Antibody Fv variants against a BrnT family toxin

The target was a BrnT family toxin from Poribacteria bacterium.

Target sequence: MSVQWRFSWDPRKNQINIVKHHVSFSKAAKIFDGPRLEKEDTRRDYGEKRMLALGRSEGRILRVVYTRRSSSIRIISARKANTHERAEYIRRIQSF

Starting Fv, numbered sequentially along each chain: VH: QVQLQQSGPELVRPGVSVKISCKGSGYTFTDFNMHWVKQSHAKSLEWIGVFNPKKGKTNYNQKFKGRATMTVDKSSSTAYMELARLTSEDSAIYYCARARRLSPYNYAMDYWGQGTSVTVSS VL: DIVLTQSPASLAVSLGQRATISCRASESGWRITSAIPNWFQQKPGQPPKLLISAASNRESGVPARFIGSGSGTDFSLNIHPVEEDDTAMYFCQQLFPNEATFGGGTKLEIK

Predicted structure:
Amino acid sequence: MSVQWRFSWDPRKNQINIVKHHVSFSKAAKIFDGPRLEKEDTRRDYGEKRMLALGRSEGRILRVVYTRRSSSIRIISARKANTHERAEYIRRIQSF
Amino acid sequence: QVQLQQSGPELVRPGVSVKISCKGSGYTFTDFNMHWVKQSHAKSLEWIGVFNPKKGKTNYNQKFKGRATMTVDKSSSTAYMELARLTSEDSAIYYCARARRLSPYNYAMDYWGQGTSVTVSS
Amino acid sequence: DIVLTQSPASLAVSLGQRATISCRASESGWRITSAIPNWFQQKPGQPPKLLISAASNRESGVPARFIGSGSGTDFSLNIHPVEEDDTAMYFCQQLFPNEATFGGGTKLEIK
Repeated sequence: MSVQWRFSWDPRKNQINIVKHHVSFSKAAKIFDGPRLEKEDTRRDYGEKRMLALGRSEGRILRVVYTRRSSSIRIISARKANTHERAEYIRRIQSF
Repeated sequence: QVQLQQSGPELVRPGVSVKISCKGSGYTFTDFNMHWVKQSHAKSLEWIGVFNPKKGKTNYNQKFKGRATMTVDKSSSTAYMELARLTSEDSAIYYCARARRLSPYNYAMDYWGQGTSVTVSS
Repeated sequence: DIVLTQSPASLAVSLGQRATISCRASESGWRITSAIPNWFQQKPGQPPKLLISAASNRESGVPARFIGSGSGTDFSLNIHPVEEDDTAMYFCQQLFPNEATFGGGTKLEIK
């Protein structure tokens, strides 16, 4: 039996993200099907633990901001990885 | 049945190189990555690097990059690690260890060589 | 870079009691997800021996009194009941596809 993540997001934030970054949250969710680099987002106190993830979706490496709920992942924002982020992902994940 | 047999002890002077061999038997050599590990006098374990014999790819711990060189001979199922410009701090036991894949992101060193003692003396 | 901090560095345990060894992962910057440590036993003059893979999976031939557990960044190896033959060094390890790190080791003695 495979483990599948459940995803949620604000549909209005998803639409804004598509216009701004050309990445839908449904495509962002695909990074959770494979290997990722992650760290805690400590840029401010959000009242909840936010995570930053680098992962691959449909041939692109994306940067996804999310929070973990009990059995689900809430996607907050997503964009293409920049050059440094992509290089780090390739160095740590893709080289073997 | 799986066995990693390493070359014998080395006693060398500072400034020279040493090349350690590790012959694998009882398994398909190219199906498993080979790692090298240093165990110093303080008993700590320090990762040196990994060789993927199927793809010919390597990755080194930054502390050893430029001094350690890992190679393989597929026809003899033998891995090699050469360490250059030796100092007394390089006196240690050096192990080879193969890596069994547990998942796409996690491995375990399931078989180790017996170790090769390297002593660097003036 | 990931750092594995083992504690204690040394412990002495009476025969038949419980020994608990902790391995805590810490990392500044990006970490690879699904990292799950392995546990090794090393007796004098021998190479390390894999005891537990993937935090909790006992390797073939390893007695049931060795129990690995934990999740996230906090993992432990429990040995209960401790036997004379358990005097050894113990190491935790994270082994990713192209990088590895070891804990500092724990010396277990029977008092």

All structures and effects described here were computed, and none came from a binding measurement.

The first variant, light W30Y, was predicted to weaken binding. In CDR-L1, the tryptophan had rested against target L37, E38, K39, L52, A53 and L54, with a backbone hydrogen bond to target R92. With tyrosine, the complex could not be modelled reliably. The smaller, more polar ring probably covered this leucine-rich patch less well.

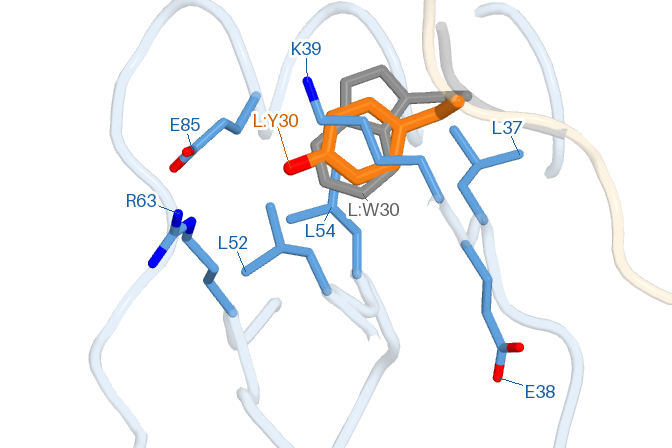
Light W30Y, with the old side chain gray, the new one orange and target residues, including L37, K39, L52 and L54, blue. Only one of the repeated predictions is pictured each time, with dashes for its possible hydrogen bonds; only those that persist from model to model count as bonds in the text.

Heavy V50I + light E27M + light T33L was computed to be unfavorable. Originally, heavy V50 had touched target F96, light E27 had formed a salt bridge with target R92, and light T33 had lain against target R36 and E38. The new pose was uncertain. Removing the charge or the threonine hydroxyl may have hurt, but no single swap could be blamed.

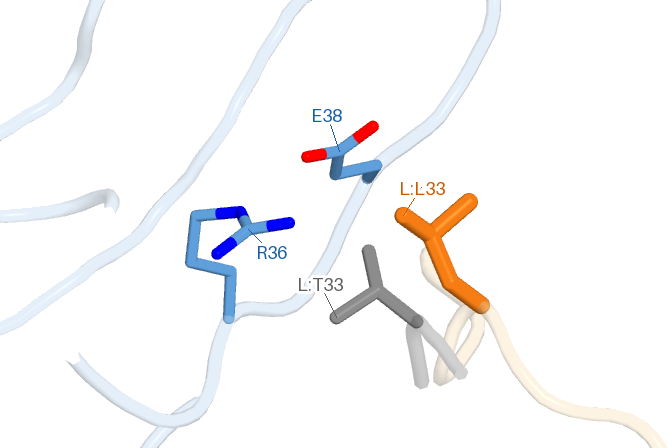
Light T33L beside target R36 and E38.

Light R31P was predicted to impair binding, so the starting design remained the running best. The backbone of this CDR-L1 arginine had hydrogen-bonded to that of target E38. Proline lacks an amide hydrogen and restricts loop shape, which could have disrupted the pairing, although no dependable pose emerged to show it.

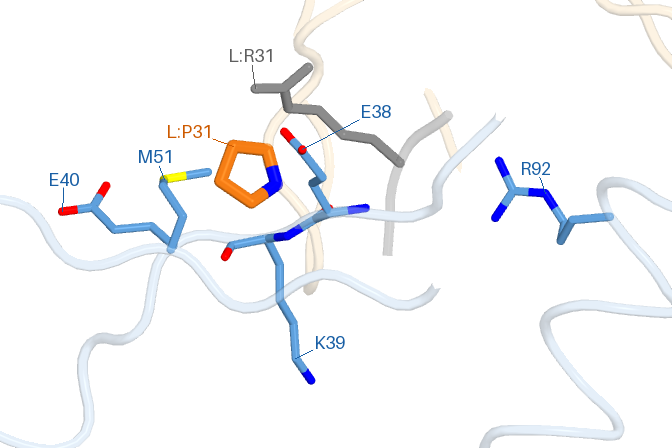
Light R31P laid onto the earlier design's pose, near target E38, K39 and M51.

Light R31F was predicted to strengthen binding greatly and became the running best. Phenylalanine kept the backbone bond to target E38 and added packing against target E38 and M51. The ring plausibly suited the methionine and the nonpolar stem of the glutamate. Elsewhere, heavy K55 gained a hydrogen bond to the backbone of target F96, while light W30 lost contact with target A53 and light I32 with target L37.

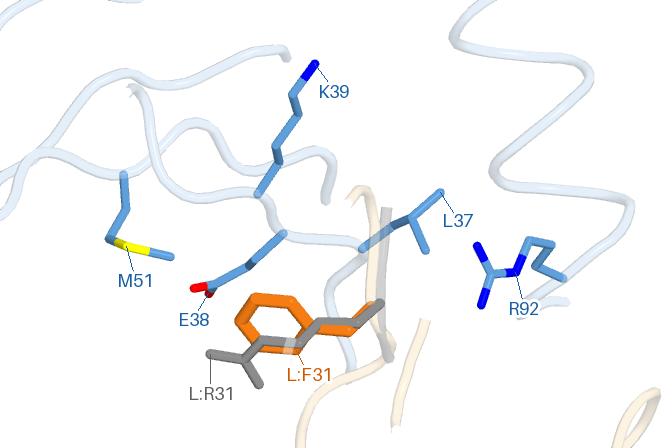
Light R31F among target L37, E38, K39 and M51.

Heavy V50L + heavy K55R + light S34H was computed to be favorable, and all three swaps were carried forward. In CDR-H2, heavy R55 packed against and hydrogen-bonded to target F96 as the lysine had, whereas heavy L50 gave up the valine's contact. Heavy N52 and light N98 also stopped packing there. Light H34 grazed target G34, P35 and R36, where serine had made no lasting contact. These shifts did not clearly explain the gain.

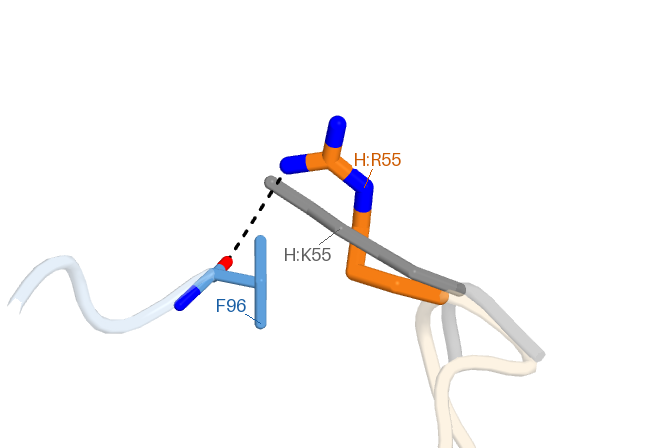
Heavy K55R next to target F96.

For heavy R55K + light F31Q + light I32V, binding was predicted to weaken sharply. Heavy R55 had held target F96, light F31 had covered target E38 and M51, and light I32 had met target R92 and I93. The variant could not be placed with confidence. Loss of the phenyl ring was a likely contributor, given its earlier benefit, but was not isolated.

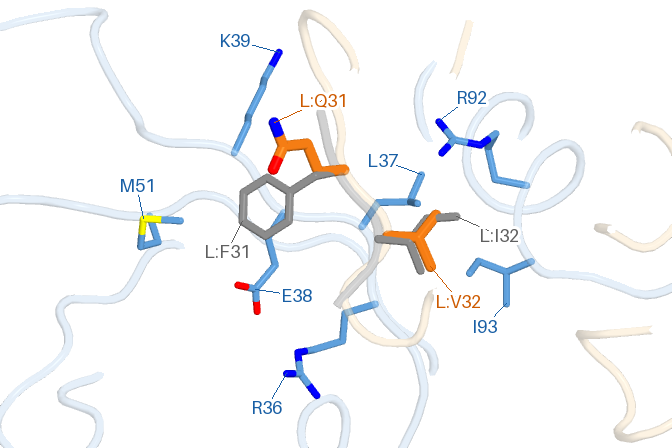
Light F31Q + light I32V near target E38, M51, R92 and I93.

Light I32V alone was predicted to impair binding. Valine still reached target R92 and I93 from CDR-L1, and heavy N52 regained contact with target F96, so the contacts offered no obvious cause. Being one carbon smaller, valine perhaps fitted less snugly against the target helix.

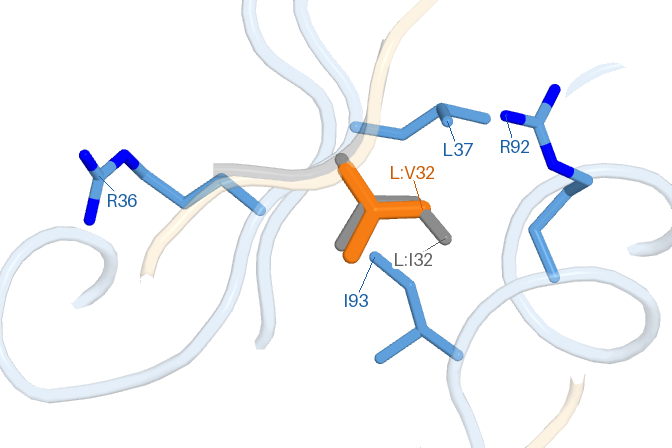
Light I32V with target L37, R92 and I93.

Heavy Y107S + light G29Y + light T33G was computed to be strongly unfavorable. Light G33 kept the backbone pairing with target R36 but lost the threonine's additional hydrogen bond and its packing against target R36 and E38. Heavy S107 lost the tyrosine's faint contact with target S95, while light Y29, like glycine, only brushed target E38 and K39. Either loss could have mattered, and new heavy-chain contacts with target F96 did not compensate.

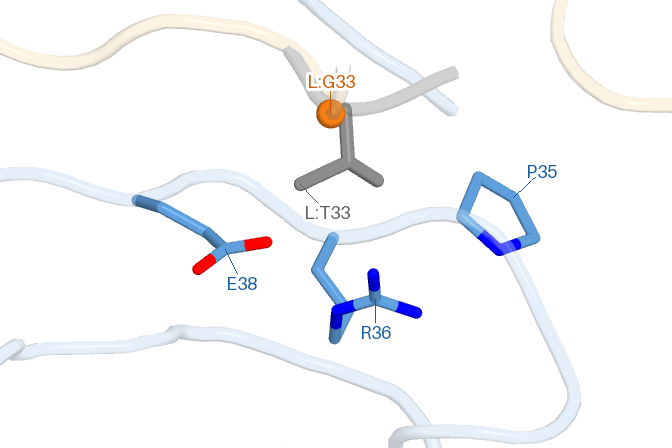
Light T33G beside target P35, R36 and E38.

Light I36T was predicted to improve binding and joined the running best. The CDR-L1 isoleucine had only skimmed target M1, and threonine made no persistent contact. However, heavy Y105 now packed against target I93, and light H34 against target P35. The benefit may have been indirect, with a smaller, polar residue letting the loops settle differently.

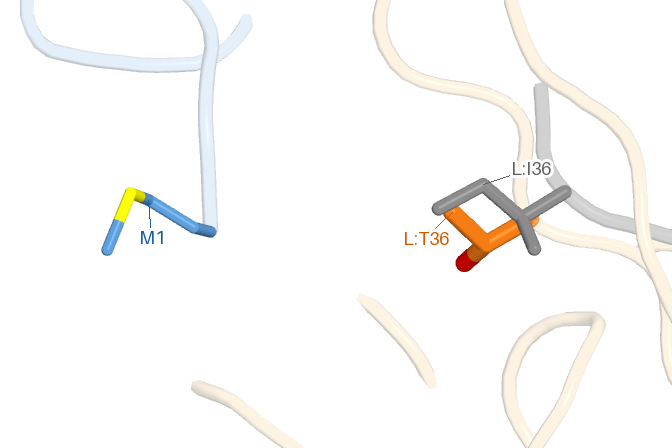
Light I36T and target M1.

Heavy N52F + light T33I + light E99V was predicted to impair binding severely. Heavy N52 had been marginal at target F96, but light T33 had hydrogen-bonded to target R36, and light E99 in CDR-L3 had formed a salt bridge with target R92. No reliable pose resulted. Replacing a hydroxyl and a carboxylate with hydrocarbon probably sacrificed useful polar interactions.

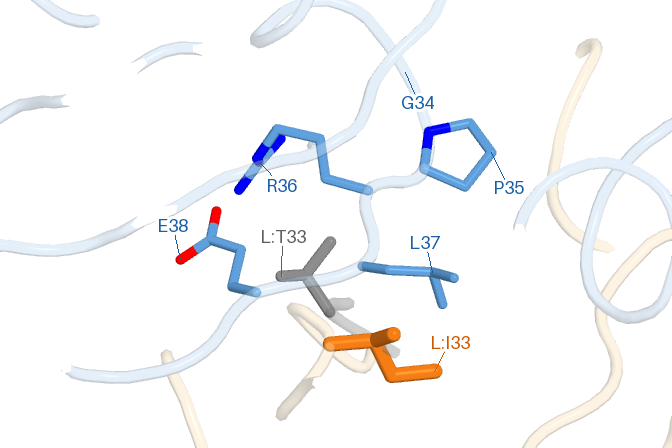
Light T33I near target P35, R36 and E38.

With heavy N33L + heavy R101L + light I32V, the computed effect was highly unfavorable. Neither heavy N33 in CDR-H1 nor heavy R101 in CDR-H3 had steadily touched the target, while light I32 had leaned on target R92 and I93. The new arrangement was unresolved. Light I32V had cost less in an earlier background, suggesting that the heavy swaps added harm.

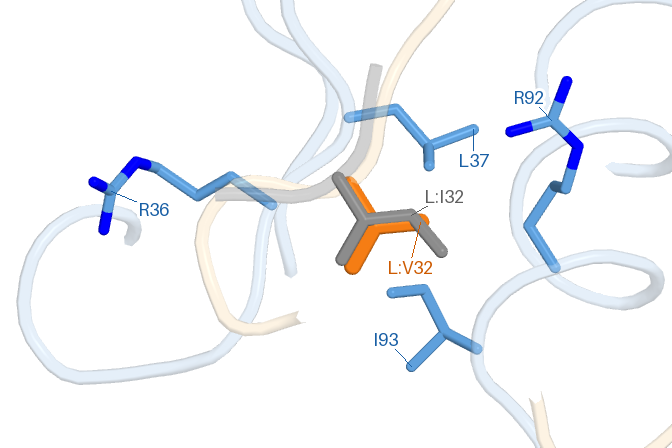
Light I32V near target R36, L37, R92 and I93.

Heavy N33L + heavy Y107P + light I32V was predicted to weaken binding greatly. Of the original residues, only light I32 had packed against the target, with heavy Y107 just grazing target S95. Again the pose was uncertain. Proline might have distorted CDR-H3, compounding the shorter side chain at light position 32.

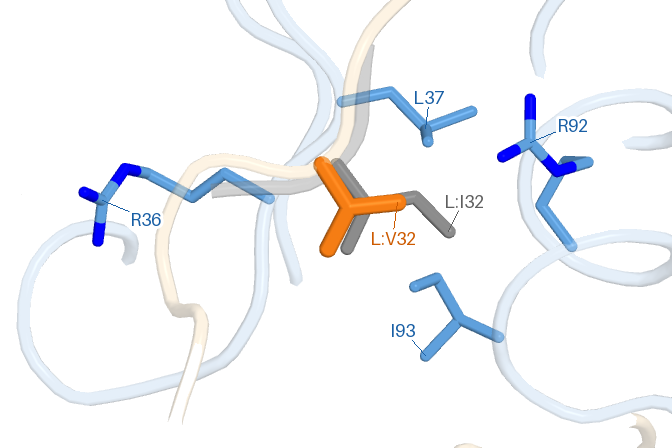
Light I32V alongside target R92 and I93.

On its own, heavy Y107P was computed to be strongly unfavorable. The slight contact with target S95 disappeared, and the losses spread further: heavy Y105 left target I93, light P97 left target S95, and light N98 lost its hydrogen bond to the backbone of target Q94. Light F31 did gain contact with target K39. The tyrosine seemed to support CDR-H3 and neighboring CDR-L3 in a way proline could not.

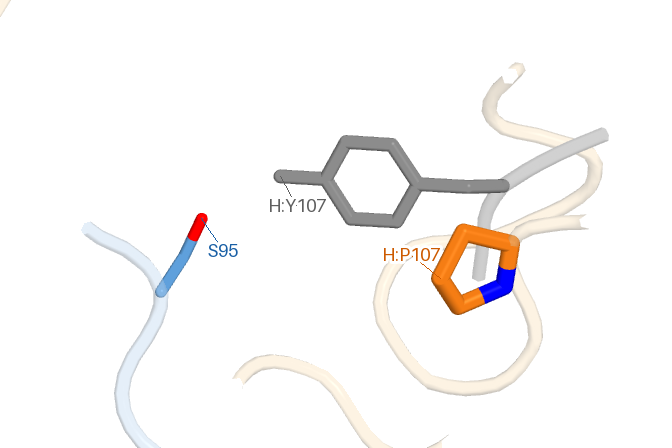
Heavy Y107P and target S95.

Heavy N33L by itself was predicted to impair binding. Neither side chain made steady contact with the target. Heavy Y105 exchanged target I93 for G34, light H34 stopped packing against target P35, and heavy N52 gained a hydrogen bond to the backbone of target F96. Leucine may have nudged the loops, undoing the packing that had accompanied light I36T.

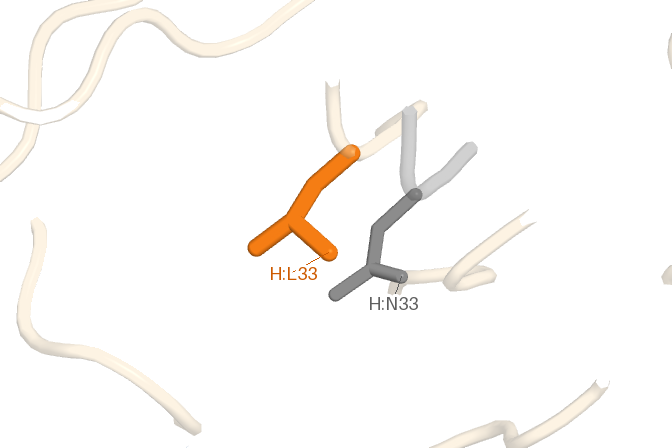
Heavy N33L, with no target residue close enough to be drawn.

Light F31D + light H34V + light E99Q was predicted to weaken binding substantially, leaving the running best unchanged. The swaps removed the ring against target E38 and M51, the ring against target P35, and the charge paired with target R92. The aspartate may also have repelled target E38, but there was no trustworthy pose and the effects could not be separated.

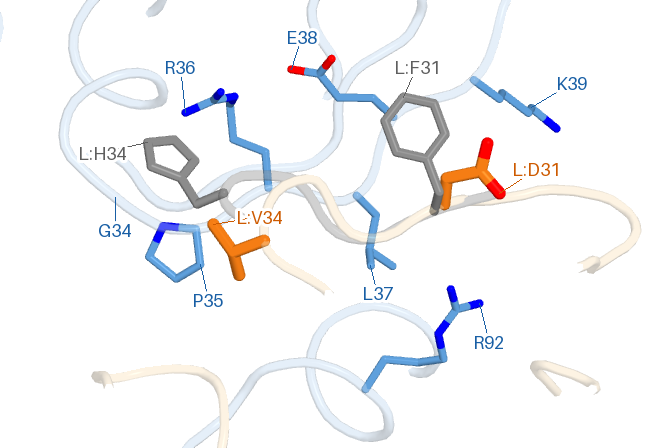
Light F31D + light H34V near target P35, R36, E38 and K39.

The overall best design carried heavy V50L + heavy K55R + light R31F + light S34H + light I36T. Together these swaps were predicted to improve binding greatly over the start, and the interface was modelled with confidence.

Final Fv: VH: QVQLQQSGPELVRPGVSVKISCKGSGYTFTDFNMHWVKQSHAKSLEWIGLFNPKRGKTNYNQKFKGRATMTVDKSSSTAYMELARLTSEDSAIYYCARARRLSPYNYAMDYWGQGTSVTVSS VL: DIVLTQSPASLAVSLGQRATISCRASESGWFITHATPNWFQQKPGQPPKLLISAASNRESGVPARFIGSGSGTDFSLNIHPVEEDDTAMYFCQQLFPNEATFGGGTKLEIK

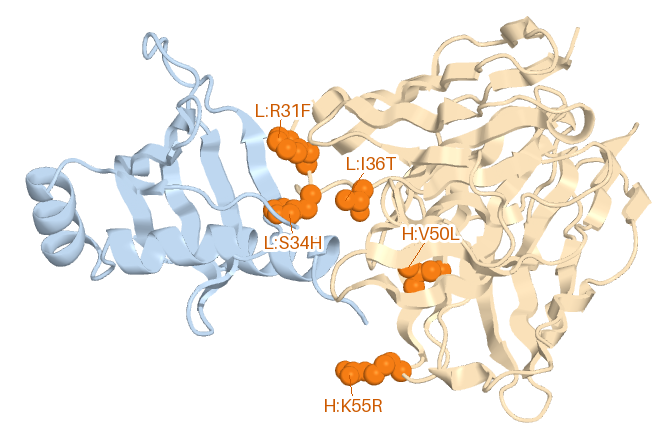
The whole final complex, with the target pale blue, the binder pale orange and side chains that differ from the start as orange spheres.

Against this target, the predictions favored a CDR-L1 that paired its backbone with target R36 and E38 and supplied large hydrophobic side chains. That meant tryptophan at light 30 for target L37, L52 and L54, phenylalanine at light 31 for target E38 and M51, and isoleucine at light 32 for target R92 and I93. They also favored hydrogen-bonding light T33 at target R36 and acidic light E99 at target R92, though these were only changed in combinations. Light D1 likewise paired with target R92, and light P97 and N98 engaged target S95 and the nearby backbone. The rings of heavy Y105 and light H34 covered target P35, while the long side chains of heavy R55 and K57 lay against target F96.

The predictions disfavored smaller side chains at light 30 and 32, proline at light 31 or heavy 107, and combinations that removed the hydroxyl of light T33 or the charge of light E99. Among residues with little direct contact, they favored keeping heavy N33 and Y107 and placing threonine at light 36.